User: The target is the 3-mercaptopyruvate sulfurtransferase SseA from Bacillales.

Target sequence: MQDVQQASASGSVVLIDSRYARRYAGLEEPIDAKAGHIPGAVNYFWKDVLNADGRWSGVDALEERFVKLGKDDAIIVYCGSGVSACPNVIALEEAGYTNVKLYSGSWSDWISYEENAVAIGNAEAHKDV

Starting minibinder: MKYEKMSRKELKDYFDREYRNFNRTLNKARKSKDLSPRKREYLIERAAHFSAISELFLEVMSQ

The two are predicted to dock like this:
């Protein structure tokens, strides 16, 4: 059994989906066979690590962005195929989160297993300021 | 369904490897005139994502 499936079922690990919100919600899927996200995952679009000038955000902005996450939380970051998750991993570490890991197989790997459930909608994301 | 802790350098090396792999795929596709419109759109969008993330790495690694 893969570690991400166990983490999803346990509820003890924060799963971050780095993809565009419409893919996360299941409203749009131009690439993969199934739309949606890993059950329990919250959405933090990877481009939002940039400020309005398109440059890497300062630490204070990144801390505010991730404020709902506990600094000691076990966090697993994914996207469609692993690459776009990298900005979020770096941003979390710059914001002081110390237990951040990458699920490089990401959504495409998750949906390749018939037994893995999928979720849709935005109900799991809390991006309140 | 493996996940792992990666340093900034390890993430950069991972990204560079994936970018090289993608560029090989892209070069093969550009030599083919039989690409479907859906596949072409996917490759263009993916190239834009790789390029944007490459720029982020340049900025972050210069610290």
């Amino acid at each position: 059994m893969q570690d991400v499936q166990q983490a999803s079922a346990s509820g003890s690990v924060v799963l971050i989906d780095s993809r565009y919100a419409r893919r996360y919600a299941g409203l749009e899927e131009p690439i993969d066979a199934k739309a949606g996200h890993i059950p329990g995952a919250v959405n933090y679009f990877w481009k939002d690590v940039l400020n309005a000038d398109g440059r890497w955000s300062g630490v204070d902005a990144l801390e505010e962005r991730f404020v709902k996450l506990g600094k000691d939380d076990a966090i697993i970051v994914y996207c469609g195929s692993g690459v776009s998750a990298c900005p979020n991993v770096i941003a979390l570490e710059e914001a002081g989160y110390t237990n951040v890991k990458l699920y490089s197989g990401s959504w495409s790997d998750w949906i390749s297993y018939e037994e893995n459930a999928v979720a849709i909608g935005n109900a799991e994301a809390h991006k309140d300021v | 369904m493996k996940y792992e802790k990666m340093s900034r350098k390890e993430l950069k090396d991972y990204f560079d490897r994936e970018y090289r792999n993608f560029n090989r795929t892209l070069n093969k596709a550009r030599k083919s005139k039989d690409l479907s419109p859906r596949k072409r759109e996917y490759l263009i969008e993916r190239a834009a994502h790789f390029s944007a993330i490459s720029e982020l790495f340049l900025e972050v690694m210069s610290q």

All structures and binding effects here are computed predictions, not experimental measurements.

What is the verdict on the binder edit L56→F?

Advisor: Unfavourable; predicted binding drops sharply. In the binder's second helix, L56 nestles against the target's W46, L50, W56 and P87. With phenylalanine there, the binder cannot be placed reliably. The ring may be too bulky for this hydrophobic patch.

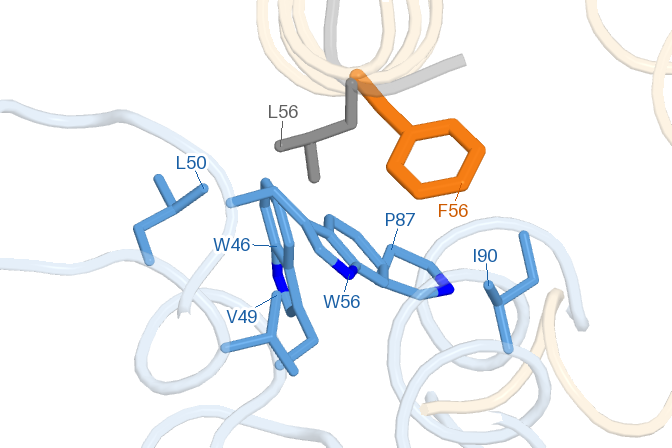
L56→F overlaid on the earlier pose, with the old side chain gray, the new one orange, and target residues including W46, L50, W56 and P87 blue. The close-ups each come from a single predicted structure, whose polar contacts are dashed; some don't hold up in repeat predictions, and the text doesn't count them.

User: Where does E18→P/A52→W/L56→Y/E59→D stand relative to the starting design?

Advisor: Far behind in predicted binding. Originally, binder E18 touches target V83, A52 and L56 both meet target W46, and E59 forms a salt bridge with target R55. The variant has no dependable bound structure. Proline could disrupt the first helix and two large rings could crowd the interface, but their effects cannot be separated.

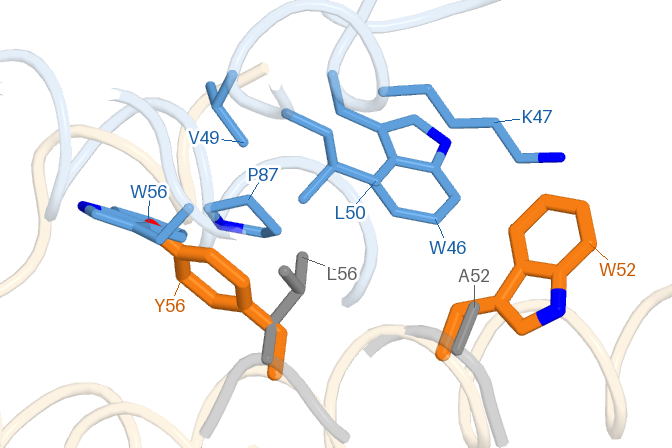
L56→Y and A52→W overlaid on the earlier pose, near target W46, K47, L50 and W56.

User: How does M1→S/E4→Q/Y14→Q/F50→S change affinity?

Advisor: It is predicted to lower it greatly. Binder M1 lies against target residues including V4, Y103 and W110, while Y14 covers target C86 and L102, and F50 meets target V83. All three become smaller and polar, and no clear binding arrangement emerges. Lost hydrophobic packing is a plausible cause.

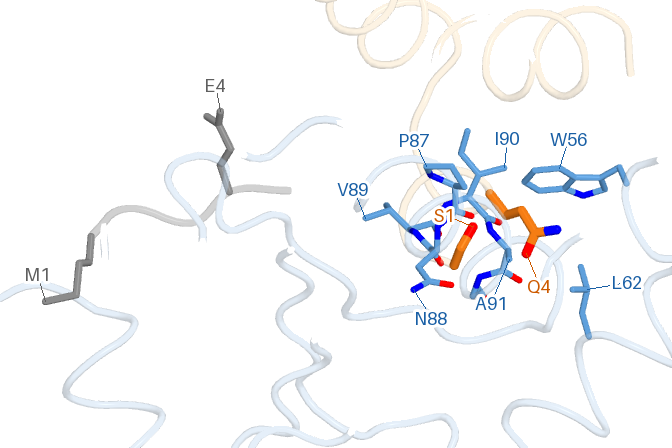
M1→S and E4→Q overlaid on the earlier pose, with target W56, P87, V89 and I90.

User: What's the likely effect of Y14→F?

Advisor: A gain in predicted binding. This first-helix ring keeps its contacts with target G82, C86, L102 and S104 and adds V83. Phenylalanine is tyrosine without the hydroxyl, so this largely nonpolar site seems to prefer a plain ring. This becomes the best design so far, and edits now build on it.

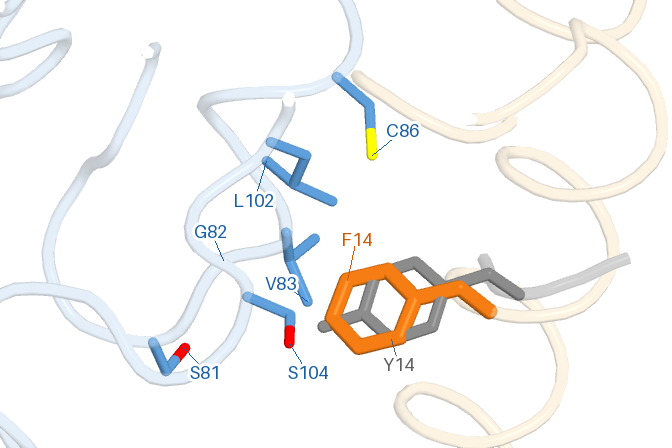
Y14→F among target G82, V83, C86, L102 and S104.

User: Estimate whether K2→N improves, impairs or maintains binding.

Advisor: It is expected to impair binding severely. Binder K2, in the N-terminal loop, only grazes target Q2, L102, Y103 and S104, yet with asparagine the binder's placement becomes uncertain. Such light contacts do not explain the loss.

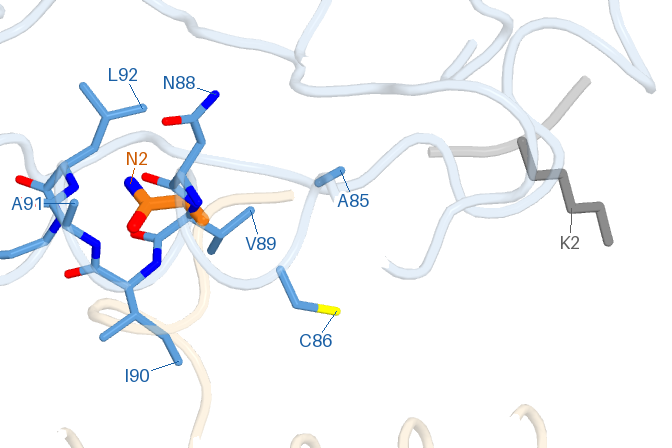
K2→N overlaid on the earlier pose, with target C86, V89, I90 and E93.

User: Is K2→M/E4→W/R8→H/R46→S a poorer or a better binder than the best design so far?

Advisor: A far poorer one, by prediction. Binder R8 gives up its salt bridge with target E94, and the histidine instead touches target I90 and hydrogen-bonds to E93. Binder position 46 loses a faint contact with target S81. Elsewhere, binder M1 loses its backbone hydrogen bond to target V4, and L11 leaves target C86. No single edit can take the blame.

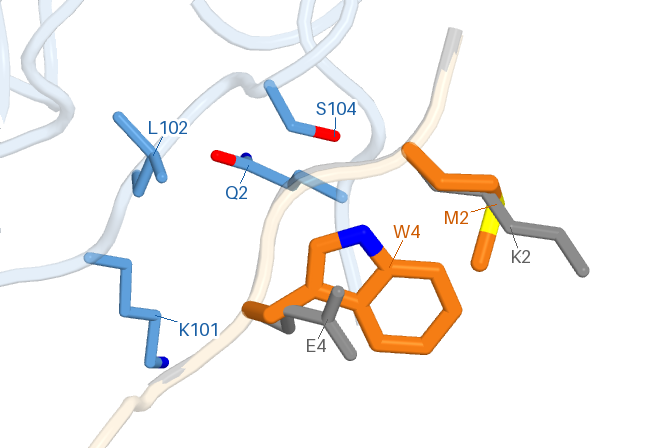
K2→M and E4→W beside target Q2, K101, L102 and S104.

User: What verdict would you give Y3→W/R46→Y/L56→K/E59→K?

Advisor: Unfavourable; computed binding falls steeply, and the new contacts cannot be trusted. L56→K puts a charge into the hydrophobic patch around target L50, and E59→K replaces the salt-bridge partner of target R55 with a like charge. Either could hurt, as could enlarging binder Y3 against target I76 and Y103.

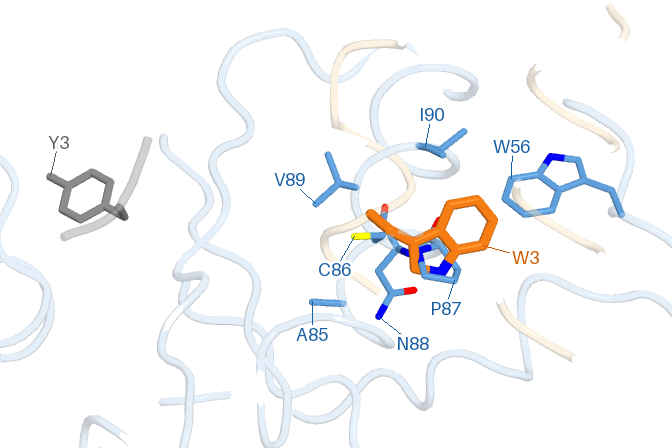
Y3→W overlaid on the earlier pose, with target W56, C86, P87 and I90.

User: Where does M6→E stand against the best design so far?

Advisor: Far behind in the predictions. Binder M6, just before the first helix, rests on target L102, and the glutamate variant finds no convincing fit. A carboxylate is costly to take out of water, and a leucine neighbour probably offers nothing in return.

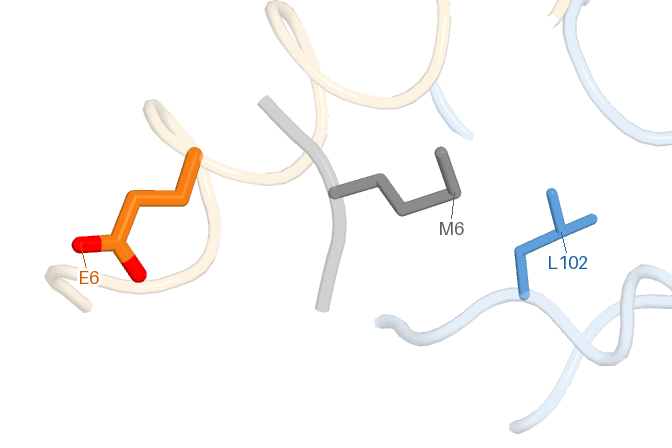
M6→E overlaid on the earlier pose, beside target L102.

User: How does I53→L change affinity?

Advisor: It lowers the modelled affinity. At this second-helix position, both side chains touch target W46, V83, S84 and P87, so the contacts do not account for the difference. Isoleucine branches closer to the backbone and may fill the space more snugly.

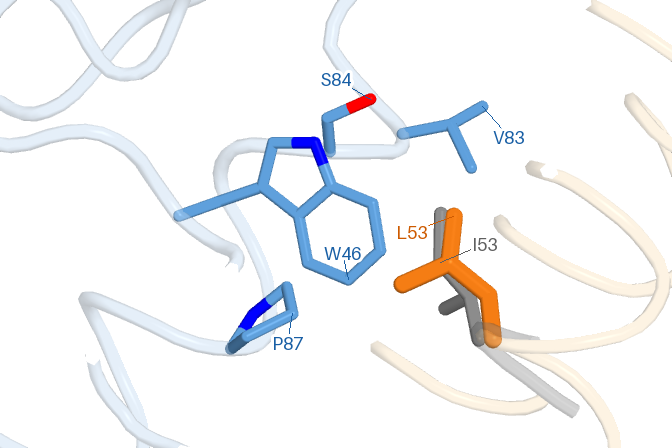
I53→L among target W46, V83, S84 and P87.

User: What's the likely effect of E4→I?

Advisor: A loss in predicted binding. Binder position 4 keeps its backbone hydrogen bond with target L102 and adds a contact with target S104, to which binder K2 now hydrogen-bonds. However, binder M1 loses its hold on target V4 and Q5. The loop seems to give up more than it gains.

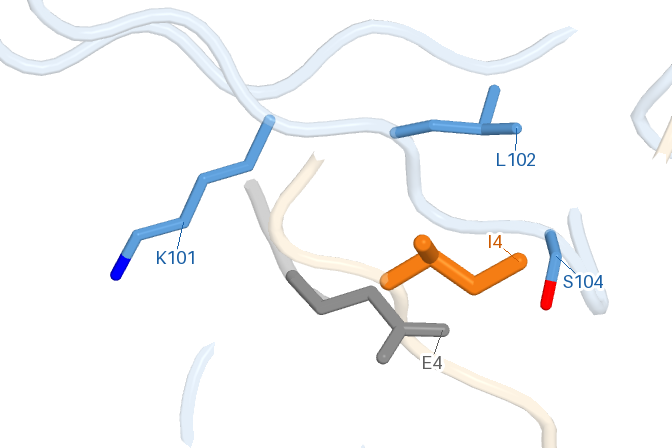
E4→I beside target K101, L102 and S104.

User: Does L11→I improve, impair or maintain binding?

Advisor: It is predicted to impair it. Either residue in the first helix reaches target C86, V89 and I90, but with isoleucine, binder F14 no longer meets target V83. The altered branching may nudge that ring, which sits one helical turn away.

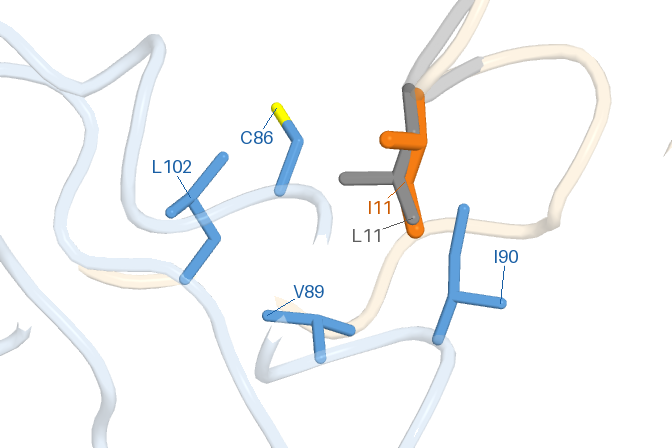
L11→I among target C86, V89, I90 and L102.

User: Is M1→S/S32→D/E55→N/E59→R a poorer or a better binder than the best design so far?

Advisor: Much poorer, as computed, with no reliable placement on the target. Serine is too small to reproduce the broad packing of binder M1, and arginine at 59 could repel target R55, which the glutamate attracts. Binder S32 and E55 have no lasting target contacts. Which edit matters most is unresolved.

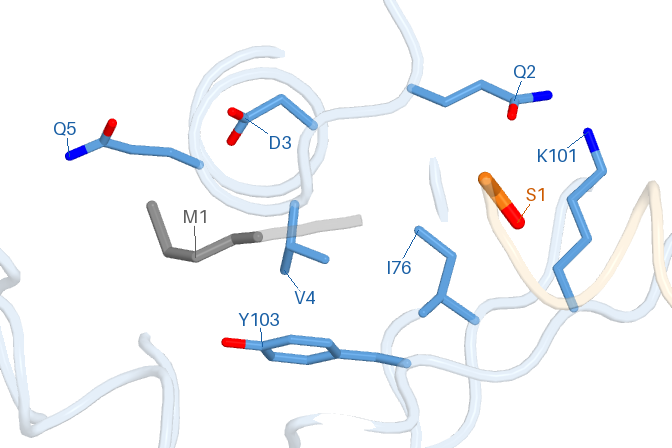
M1→S overlaid on the earlier pose, near target Q2, V4, Q5 and Y103.

User: What is the verdict on F50→L?

Advisor: Unfavourable; predicted binding goes down a long way. Binder F50, in the second helix, presses on target V83, and the leucine variant has no well-defined bound position. Since leucine is also hydrophobic, the ring's size or flat shape probably matters.

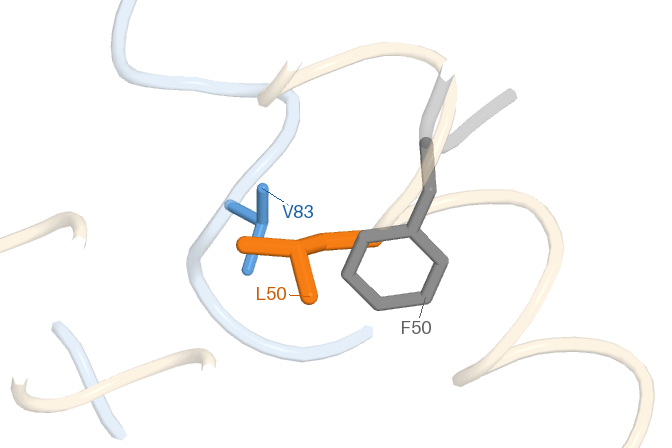
F50→L beside target V83.

User: Where does H49→D stand relative to the best design so far?

Advisor: Ahead in predicted binding. Like histidine, the aspartate lies against target W46 from the second helix, but it adds a salt bridge with target K47. That charge pairing is the likeliest source of the gain. Binder L56 also picks up target R55, while binder L11 and V60 lose touch with target C86 and W56, respectively. H49→D is carried forward with Y14→F.

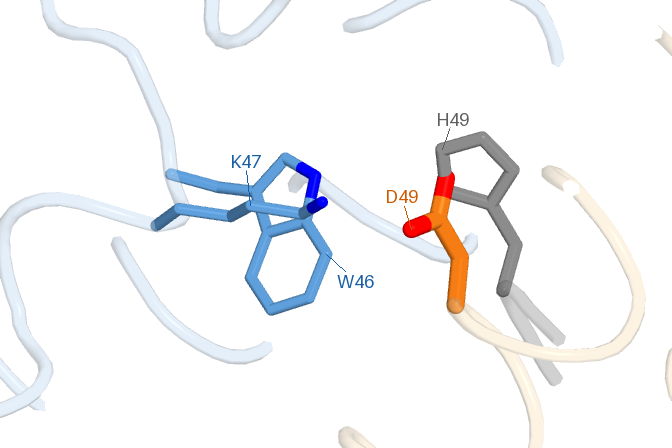
H49→D beside target W46 and K47.

User: How does Y3→W/F14→Q/Y42→F/L56→Y change affinity?

Advisor: It greatly lowers the expected affinity and leaves the bound structure uncertain. F14→Q removes the ring covering target V83, C86 and L102, and L56→Y puts an aromatic residue where phenylalanine alone fares badly. Both are suspects, though none of the four edits is isolated here.

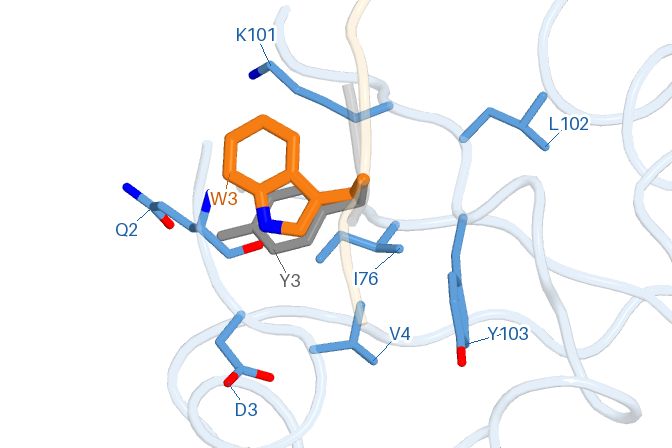
Y3→W among target D3, V4, I76, K101 and Y103.

User: What's the likely effect of M1→S/K2→N/R8→K/N23→D?

Advisor: A gain in modelled binding. The broad packing of binder M1 disappears, but S1 hydrogen-bonds to the backbone of target Q2. Where binder K2 only brushes the surface, N2 sits against target D3 and Y103 and hydrogen-bonds to the backbone of V4. Binder K8 preserves the salt bridge with target E94, and position 23 stays off the interface.

K2→N alone is very damaging in the earlier design, so its effect depends on context. Perhaps a small first residue lets asparagine reach target V4, but that pair is not tested by itself. All four edits are kept.

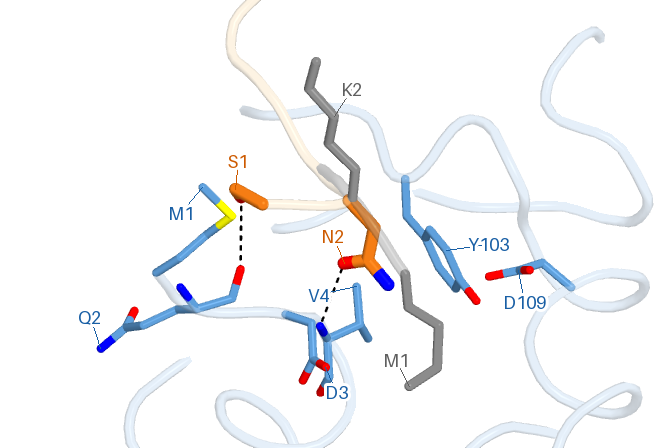
M1→S and K2→N, with the old binder overlaid on the new pose, near target Q2, D3, V4 and Y103.

User: Estimate whether L56→I improves, impairs or maintains binding.

Advisor: It is expected to maintain it. Isoleucine keeps target L50, W56 and P87 and gains W46, but loses the R55 contact and the backbone hydrogen bond to W56. Among other shifts, binder E59 regains its salt bridge with target R55. The patch appears to accept either aliphatic shape. With no clear gain, binder L56 stays.

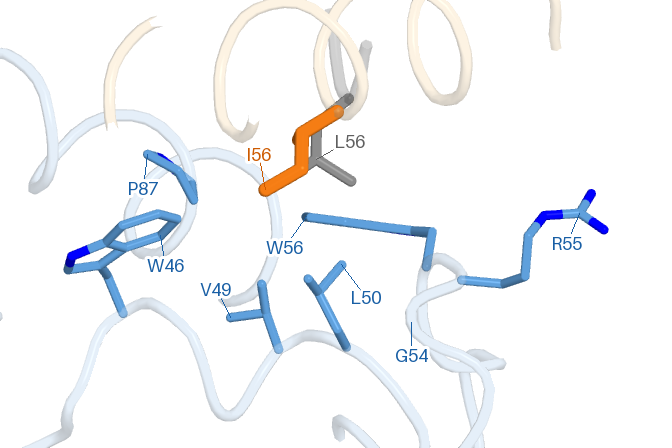
L56→I among target W46, L50, R55, W56 and P87.

User: Is Q63→R a poorer or a better binder than the best design so far?

Advisor: Neither; the two are predicted to be about equal. The binder's last residue goes from no stable contact to skimming target W56 and E94, apparently too lightly to matter. The edit is not kept.

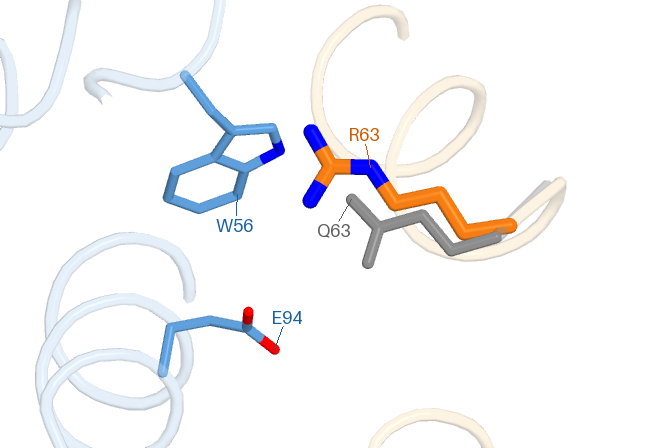
Q63→R near target W56 and E94.

User: What verdict would you give R24→K/S32→D/Y42→F/A48→G?

Advisor: Neutral; computed binding is roughly flat. Binder F42 rests on target P30 and I31 just as tyrosine does, suggesting that the hydroxyl is dispensable. The other three positions do not engage the target before or after. These edits are not carried forward.

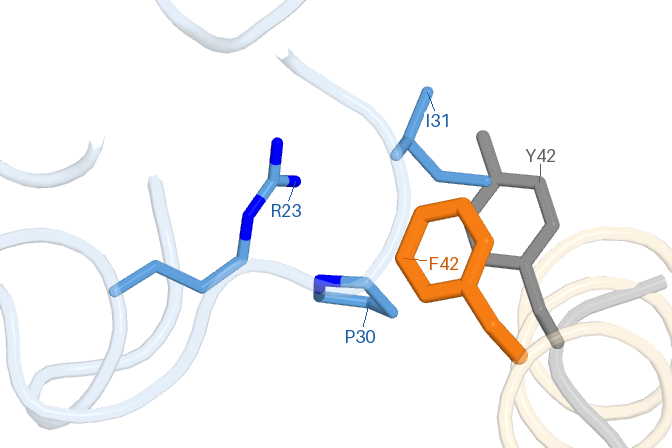
Y42→F beside target R23, P30 and I31.

User: Which design is best overall?

Advisor: The one carrying M1→S/K2→N/R8→K/Y14→F/N23→D/H49→D. It is predicted to bind far better than the start, and its interface is modelled with confidence.

Final sequence: SNYEKMSKKELKDFFDREYRNFDRTLNKARKSKDLSPRKREYLIERAADFSAISELFLEVMSQ

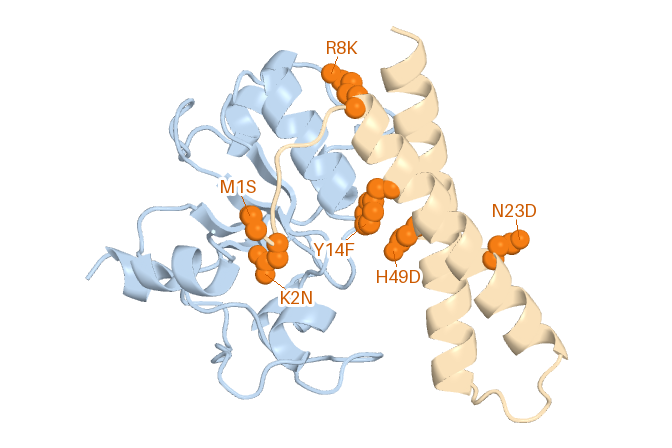
The whole final complex, with the target pale blue, the binder pale orange, and side chains that differ from the start as orange spheres.

User: What does this target want from a binder?

Advisor: The predictions favour a closely fitted hydrophobic face over target V83, C86, P87, I90 and L102, extending to W46 and W56. On the binder, that means phenylalanine at 14 and 50, leucine at 11, isoleucine at 53, methionine at 6, and leucine or isoleucine at 56. Binder F15, F57 and V60 also line this face, but no alternatives are tested.

Around it, they favour complementary charges: aspartate at 49 for target K47 and, less certainly, arginine or lysine at 8 for target E94. The binder's N-terminal loop adds a backbone pairing between E4 and target L102, with Y3 against target I76 and Y103. Serine and asparagine at the first two positions can hydrogen-bond to the target's backbone, though their support comes only from a combined design.

The predictions argue against an aromatic ring at binder position 56, glutamate at 6, isoleucine at 4, and K2→N on its own. They also discourage treating hydrophobic residues as interchangeable, since even conservative swaps at 11, 50 and 53 weaken modelled binding.